# Mutating a nanobody against human SPO16

The target was the human SPO16 homolog, a protein involved in meiotic recombination, and the binder was a nanobody.

Target sequence: MAESGKEKIKWTTTIIISSSLKSYEVATALENRSHKVRYSDSVENGSIIFSLSGVAFLLMDTKECLLSTEEIFLAKIEKFINIHQNSFLVLSAALHGPEEWKLMFRIQQRFLGCNLRILPVHNTVNAINLMCTIAKTTSKPYIDSICYRMITAKAYIIEQSPVWKTLQKIKLNSDSVNPN

Starting nanobody: QVQLQESGGGLVQPGGSLRLSCAASGFDFEYNPMYWVRQAPEKGLEWVSTISDKEGTAYYKDSVKGRFTVSRDNAKNTLYLQMNSLKPEDAAQYYCAKIKSIFSSDDSNDDDPIYRGQGTQVTVSS

The two are predicted to dock like this:
Amino acid sequence: MAESGKEKIKWTTTIIISSSLKSYEVATALENRSHKVRYSDSVENGSIIFSLSGVAFLLMDTKECLLSTEEIFLAKIEKFINIHQNSFLVLSAALHGPEEWKLMFRIQQRFLGCNLRILPVHNTVNAINLMCTIAKTTSKPYIDSICYRMITAKAYIIEQSPVWKTLQKIKLNSDSVNPN
Amino acid sequence: QVQLQESGGGLVQPGGSLRLSCAASGFDFEYNPMYWVRQAPEKGLEWVSTISDKEGTAYYKDSVKGRFTVSRDNAKNTLYLQMNSLKPEDAAQYYCAKIKSIFSSDDSNDDDPIYRGQGTQVTVSS
């Protein structure tokens, strides 16, 4: 029986996390999953961005509306959507009352027709699993596990390492063999 | 551990002014929205003002707009409330507050949704 070679290579990616989340369990857990985590002060507080998958997550808590105007809450979401084409709102939904339902309805109404999806969660593990599942399923296909590292590290087309040149040959041959 | 300590309260006449301060520690103050709330005797907590994270957009309860100004000094981890034209209905115990997050490892996981200090008393004598 042949061993499943593709199950030996765990999916990993690069994740940009707002510096506001540096002390948070969600950041530690993503590092523990072998993802390359980079912190940024230039993104909205509560942001987790899977740059190679083209998806972005904004972590917010329904309790934020307890002591602030709706204007602040909606303005933060609006700013996030204007920056990221594929936006997800990861919304803590631990409260199961009518005020939570009203808030979700107002968000859905306000951003109707926008590229925003609401993910209600009730704990950090649930949030991490949803984000990673969505990012993995929306990531561009890779040819094989060797080419994945090249694709994730590719920022410019002018990289000149010998490893880089070898992996370019593998990608080029794959494109030639299966043009459909 | 989150700590908040209010100061600057006192007794003033109607139309007078006070400046409240809140010293904050145990969390990343700059990245957290901050709140002023107040409680009069035998009443619930009442929201007064919010200032957003970083250099901060300010928001006010309608009854205090134009009279109160919230500000923050992120280098000193300090929140302020300048209260002008004080009225008898402004008399209360004033608290600065931070909302707890289920995503934060620094925040407690109990049922209380906010951190607040012991507060500072504002009394407006007629």

The site on SPO16 included a largely nonpolar patch (Tyr24, Leu59, Val90, Ser92, Val121), a stretch of mixed charged and hydrophobic residues from Asp61 to Ile72, and a polar loop carrying Asp41 and Asn45.

Below, residues belong to the nanobody unless assigned to the target, and numbering is sequential rather than by an antibody scheme. Each variant was made from, and compared with, the best design so far, called the baseline. All structures and binding effects here were computed, not observed.

## 1. Thr50→Met and Tyr59→Met

In CDR2, Thr50 hydrogen-bonded to the backbone of target Leu67, and Tyr59 rested against target Ile72. With methionine at both positions, the variant ranked worse. It had no reliable docked structure, but methionine cannot replace threonine's hydroxyl bond, which may have contributed.

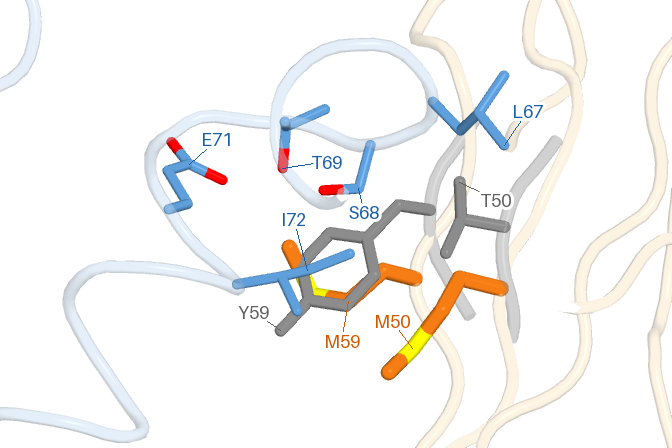
Thr50→Met and Tyr59→Met near target Leu67 and Ile72, with old side chains gray, new ones orange and target residues blue. In every panel, a dashed line is a polar contact in that particular model; some don't hold up in repeat predictions, and the text doesn't count them.

## 2. Ile99→Gln and Pro113→Asp

In CDR3, Ile99 contacted target Lys63, Glu64 and Leu67, while Pro113 met target Lys63 and Leu66. Predicted affinity was lower after these mutations. The binding geometry was uncertain, though polar replacements plausibly suited these packing positions poorly.

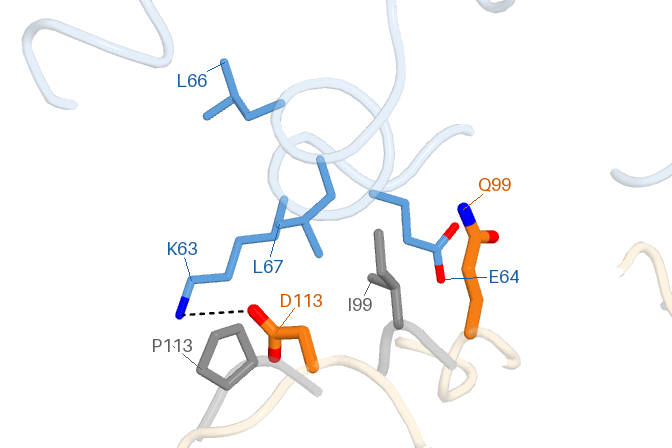
Ile99→Gln and Pro113→Asp with target Lys63, Glu64, Leu66 and Leu67.

## 3. Lys54→Arg and Ile102→Arg

Lys54 hydrogen-bonded to the backbone of target Asp41. Ile102 touched target Ser92 and made a backbone hydrogen bond to target Thr124. The double arginine variant ranked better and became the baseline.

Arg54 added a salt bridge to target Asp41 and a hydrogen bond to target Asn45. Arg102 formed a salt bridge with target Asp61 and lay along target Ser92 to Ala94. Pairing with these acids probably outweighed repulsion between Arg102 and target Lys63, although neither mutation was tested alone.

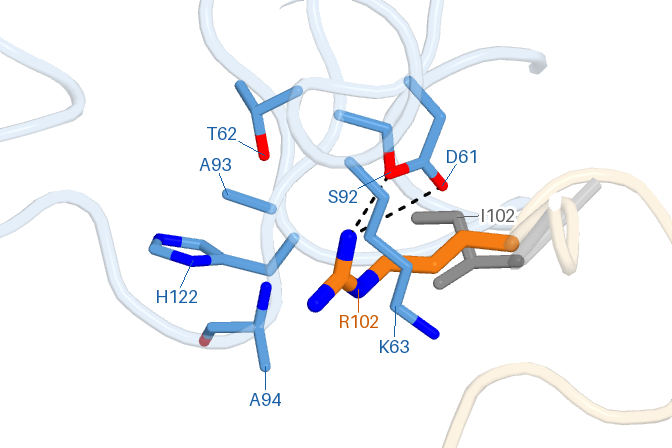
Ile102→Arg among target Asp61, Lys63, Ser92 and Ala94.

## 4. Ile99→Gln and Ile114→Leu

Ile99 sat against target Lys63, Glu64 and Leu67, the last of which Ile114 only grazed. This pair was predicted to be severely damaging, and no dependable pose emerged. A second setback involving Gln99 suggested that an amide fitted poorly beside the target's leucine, without clearing Leu114.

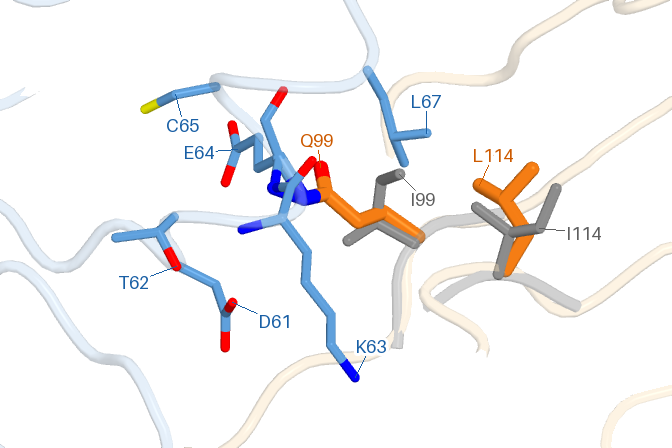
Ile99→Gln and Ile114→Leu beside target Lys63, Glu64 and Leu67.

## 5. Tyr35→Met and Arg102→Leu

Tyr35 in CDR1 leaned on target Leu67, and Arg102 paired with target Asp61. The modelled interaction got much weaker, and the nanobody could not be placed with confidence. Losing the aromatic ring, the salt bridge or both could have been responsible.

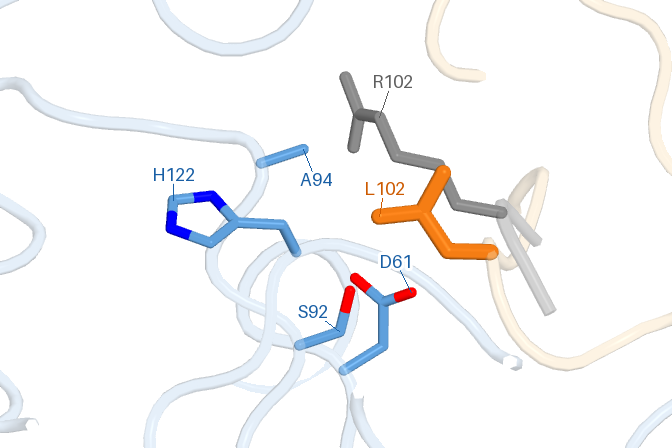
Arg102→Leu with target Asp61, Ser92 and Ala94, the old binder overlaid on the new pose.

## 6. Ser52→Thr and Ile114→Tyr

Ser52 in CDR2 had no consistent target contact, while Ile114 in CDR3 brushed target Leu67. Together the mutations were predicted to be advantageous, and both were carried forward.

Tyr114 packed against target Leu67 and hydrogen-bonded to its backbone, although Arg102 lost its backbone bond to target Thr124. Since Thr52 still lacked a steady partner, the larger, hydroxyl-bearing tyrosine was the likelier contributor.

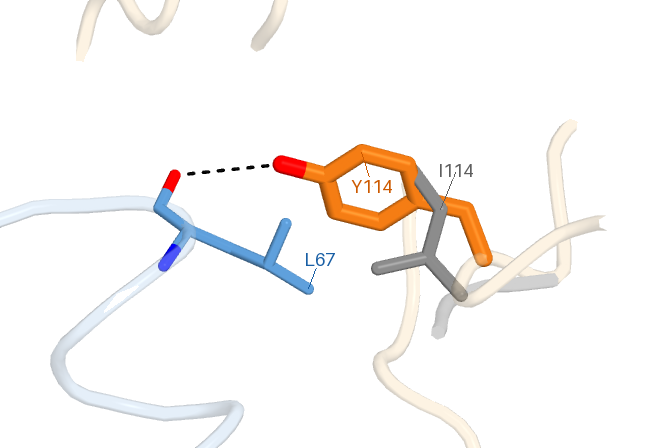
Ile114→Tyr next to target Leu67.

## 7. Ile99→Val and Arg102→Leu

Ile99 touched target Lys63, Glu64 and Leu67, and Arg102 now formed salt bridges with target Asp61 and Glu100. The ranking stayed about the same, so the baseline was kept.

Val99 retained the same partners. Leu102 gave up the salt bridges but contacted target Ser92 and Val121 to Asn123, suggesting that packing could offset lost charge pairing.

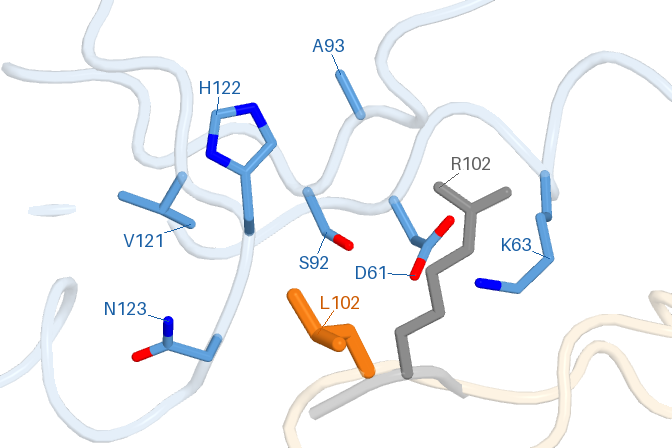
Arg102→Leu with target Asp61, Ser92, Val121 and His122.

## 8. Glu30→Asp and Ser101→Leu

Glu30 in CDR1 had no stable target partner, and Ser101 in CDR3 only skimmed target Tyr24 and Asp61. The pair was predicted to be tolerated, with no clear gain, and was not retained.

Asp30 remained unengaged. Leu101 reached target Asp61 and Glu64 while Ile99 lost the latter, so contacts may simply have been redistributed.

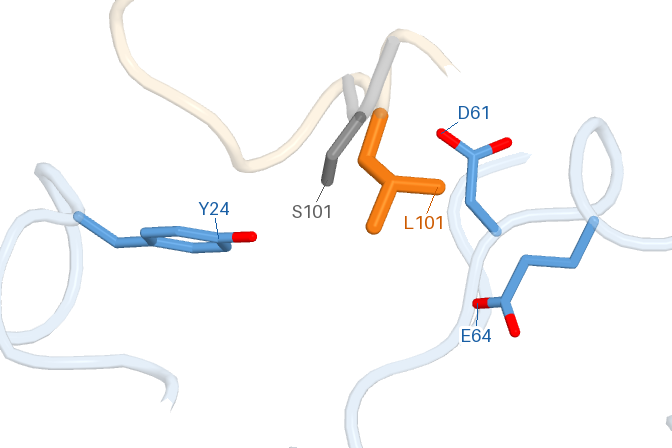
Ser101→Leu near target Tyr24, Asp61 and Glu64.

## 9. Ile99→Val and Phe103→Trp

Ile99 lay against target Lys63, Glu64 and Leu67. Phe103 in CDR3 covered target Tyr24, Leu59, Met60, Val90, Ser92 and Val121. Predicted affinity was higher, and this variant became the baseline.

Trp103 occupied the same patch, reached target Ala127 and hydrogen-bonded to the backbone of target Met60. Val99 lost target Lys63, and Tyr35 gained a hydrogen bond to target Glu64. The indole's greater area and NH donor offered a plausible explanation, though Val99 may have helped.

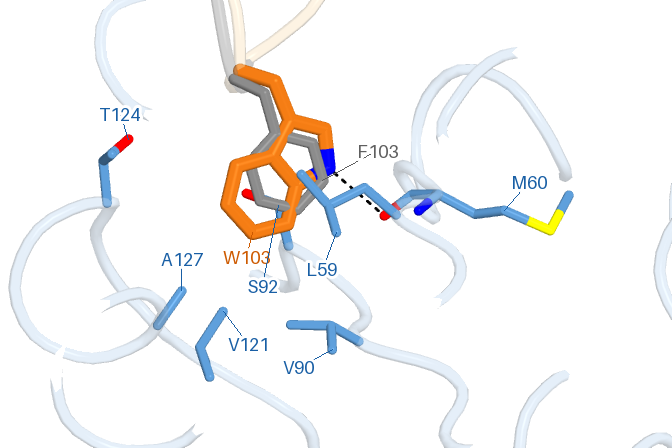
Phe103→Trp among target Leu59, Met60, Val90, Val121 and Ala127.

## 10. Arg102→Ile and Trp103→Phe

Arg102 paired with target Asp61 and Glu100, and Trp103 bonded to the backbone of target Met60. Restoring both starting residues made the modelled interaction weaker.

Ile102 contacted target Ser92, His122 and Asn123, and Phe103 kept most of the nonpolar patch. The missing salt bridges and indole hydrogen bond were the likely costs.

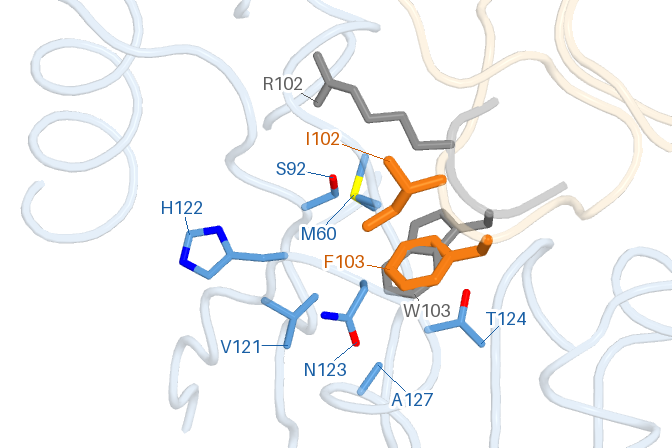
Arg102→Ile and Trp103→Phe with target Met60, Ser92, Val121 and Asn123.

## 11. Arg102→Trp and Pro113→Gln

Arg102 bridged target Asp61 and Glu100, while Pro113 now rested on target Leu67. Predicted affinity was essentially unchanged, and the baseline stood.

The pose shifted: Trp102 entered the nonpolar patch and took over Trp103's bond to the backbone of target Met60, while Gln113 met target Lys63, Leu66 and His96. This rearrangement perhaps compensated for the lost salt bridges.

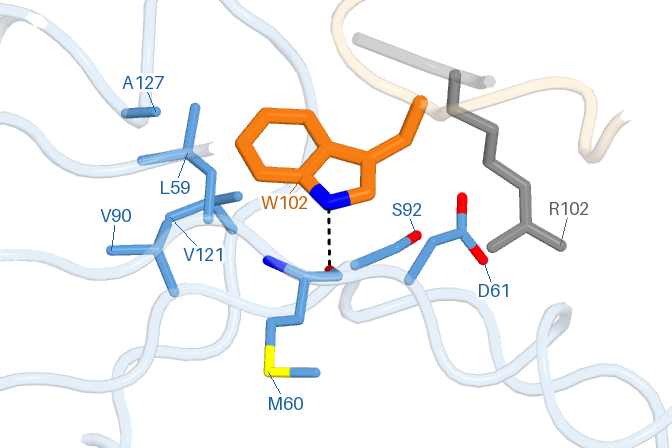
Arg102→Trp beside target Leu59, Met60, Asp61 and Val121.

## 12. Ser104→Leu and Asp110→Ala

In CDR3, Ser104 touched target Tyr24, and the backbone of Asp110 hydrogen-bonded to target Lys63. The variant ranked worse.

Leu104 found no additional partner, Ala110 lost steady contact, and Tyr31 lost contacts with target Asp41 and Asn45. Because alanine retains the backbone groups, the missing bond hinted at a change in loop shape.

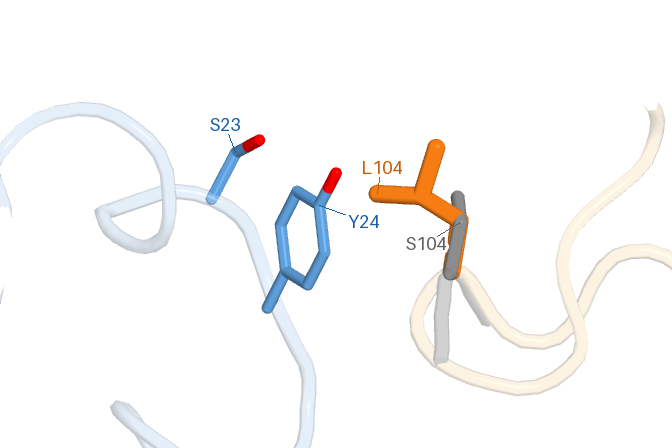
Ser104→Leu next to target Ser23 and Tyr24.

## 13. Arg54→Thr and Val99→Lys

Arg54 hydrogen-bonded to target Asn45, and Val99 contacted target Glu64 and Leu67. These mutations were predicted to be damaging.

Thr54 bonded to the backbone of target Asn45. Lys99 hydrogen-bonded to target Glu64, Leu66 and Thr69 but left target Leu67, and Tyr31 again lost loop contacts. The new polar bonds apparently did not repay those losses.

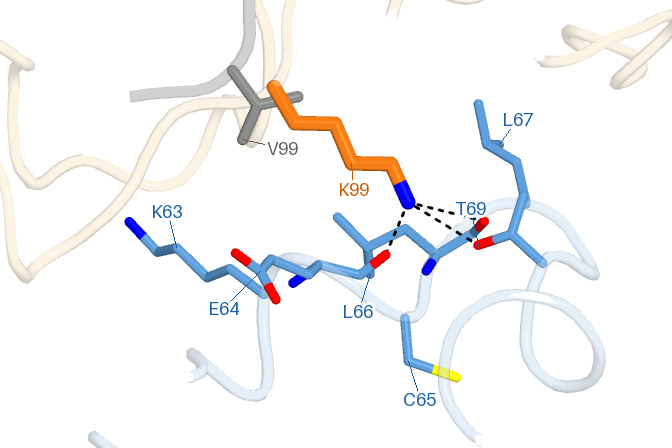
Val99→Lys with target Glu64, Leu66, Leu67 and Thr69.

## 14. Lys100→His and Trp103→Arg

Lys100 in CDR3 made only glancing contact with target Asp61, whereas Trp103 covered the nonpolar patch. Predicted affinity was far lower, with no trustworthy pose. A charged arginine was probably a poor match for the target's leucine and valines, although His100 could also have mattered.

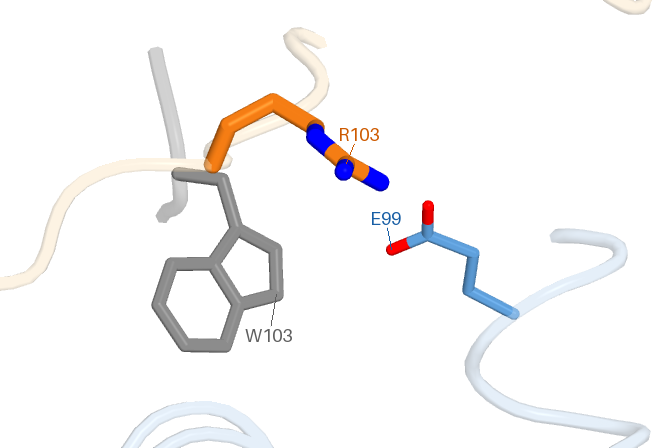
Trp103→Arg with target Glu99, the old binder superimposed on the new pose.

## 15. Val99→Ile and Arg102→Ile

Val99 touched target Glu64 and Leu67, and Arg102 engaged target Asp61, Thr62 and Glu100. The double isoleucine variant probably ranked worse and was not kept.

Ile99 regained target Lys63, and Ile102 met target Ser92 and Asn123. Any decline may have reflected the lost salt bridges, along with hydrogen bonds lost by Tyr31 and Tyr35.

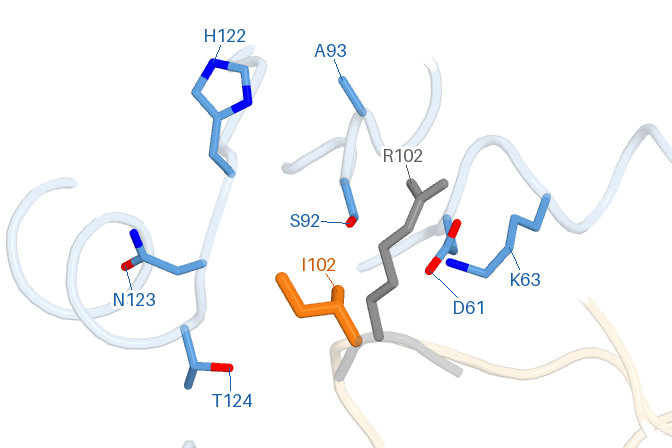
Arg102→Ile near target Asp61, Ser92 and Asn123.

## 16. Tyr31→His and Trp103→Val

Tyr31 in CDR1 packed against target Ser19, Ser20 and Asp41, also hydrogen-bonding to that aspartate. Trp103 spanned the nonpolar patch. With both shortened, the variant ranked far worse. Its placement was unreliable, but valine presumably covered too little of the surface under the indole, and His31 may have added to the loss.

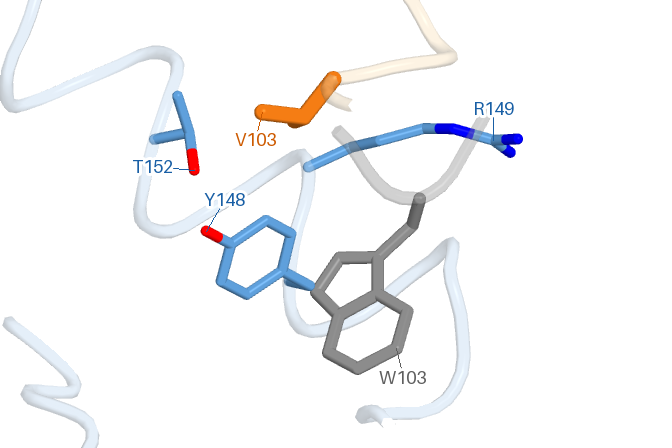
Trp103→Val with target Tyr148, Arg149 and Thr152, the old binder overlaid on the new pose.

## 17. Trp103→Met and Tyr114→Met

Trp103 lay on the nonpolar patch and Tyr114 on target Leu67. Methionine at both positions made the modelled interaction much weaker. No convincing complex emerged, but the result suggested that a flexible hydrophobic chain could not replace a ring in at least one position.

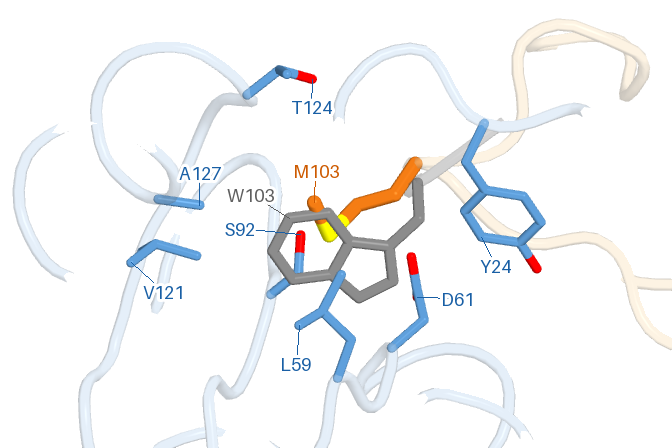
Trp103→Met among target Tyr24, Leu59, Ser92 and Val121.

## 18. Arg102→Ile and Ser105→Arg

Arg102 paired with target Asp61 and Glu100, while Ser105, further along CDR3, scarcely reached target Glu25. Predicted affinity came out lower.

Arg105 packed against target Glu25 and hydrogen-bonded to target Thr28, and Ile102 touched target Ser92 and Asn123. These contacts seemingly could not make up for the lost salt bridges.

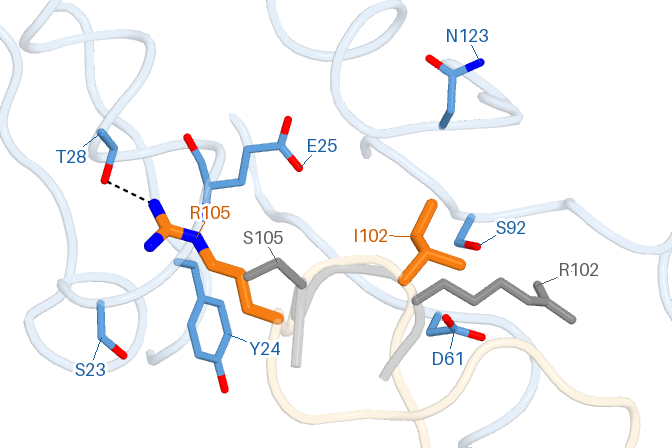
Arg102→Ile and Ser105→Arg with target Glu25, Thr28, Asp61 and Ser92.

## 19. Tyr31→Thr and Arg102→Lys

Tyr31 contacted target Ser19, Ser20, Asp41 and Asn45, and Arg102 engaged target Asp61, Thr62 and Glu100. The combination was predicted to be strongly damaging.

Thr31 kept only target Ser20 and Asn45. Lys102 sat near the like charge of target Lys63, without the salt bridges or the bond to target Thr62. Charge alone apparently could not reproduce arginine's branched bonding group, though losing the tyrosine may have mattered as much.

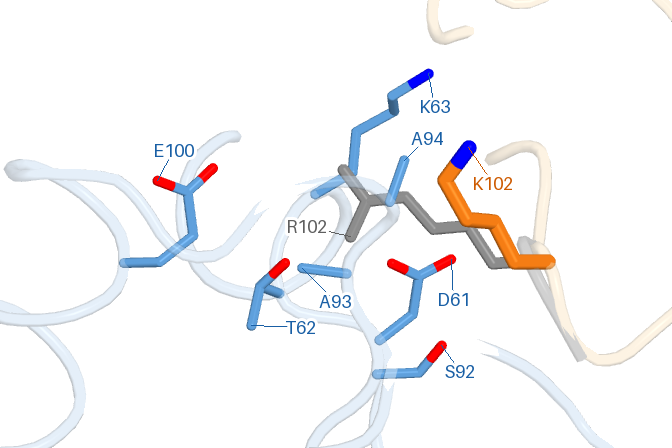
Arg102→Lys beside target Asp61, Thr62, Lys63 and Glu100.

## The best design and what SPO16 wants

Variant 9 was the best overall: QVQLQESGGGLVQPGGSLRLSCAASGFDFEYNPMYWVRQAPEKGLEWVSTITDREGTAYYKDSVKGRFTVSRDNAKNTLYLQMNSLKPEDAAQYYCAKVKSRWSSDDSNDDDPYYRGQGTQVTVSS

It carried Ser52→Thr, Lys54→Arg, Ile99→Val, Ile102→Arg, Phe103→Trp and Ile114→Tyr. It ranked far better than the start, and its interface was predicted with moderate confidence.

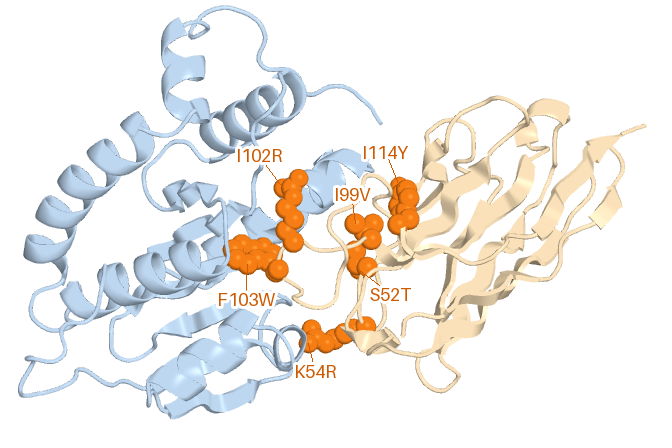
The final complex, with SPO16 pale blue, the nanobody pale orange and side chains that differ from the start as orange spheres.

Because mutations came in pairs, preferences at single positions remained inferences. In CDR3, the predictions favored a large aromatic at 103, especially tryptophan, covering the nonpolar patch and bonding to the backbone of target Met60. At 102 they favored arginine, reaching target Asp61 and Glu100, although leucine and tryptophan were each tolerated in one pairing.

Around target Leu67, they favored valine or isoleucine at 99 and tyrosine at 114. Elsewhere they supported keeping Tyr31 and Arg54 against the target's Asp41 to Asn45 loop, Thr50 and Tyr59 against target Ile72, and Tyr35 and Asp110 near target Glu64 and Lys63, respectively.

The choices to avoid, on these predictions, were nonaromatic residues at 103, glutamine or lysine at 99, smaller residues at 31, and isoleucine or lysine in place of Arg102.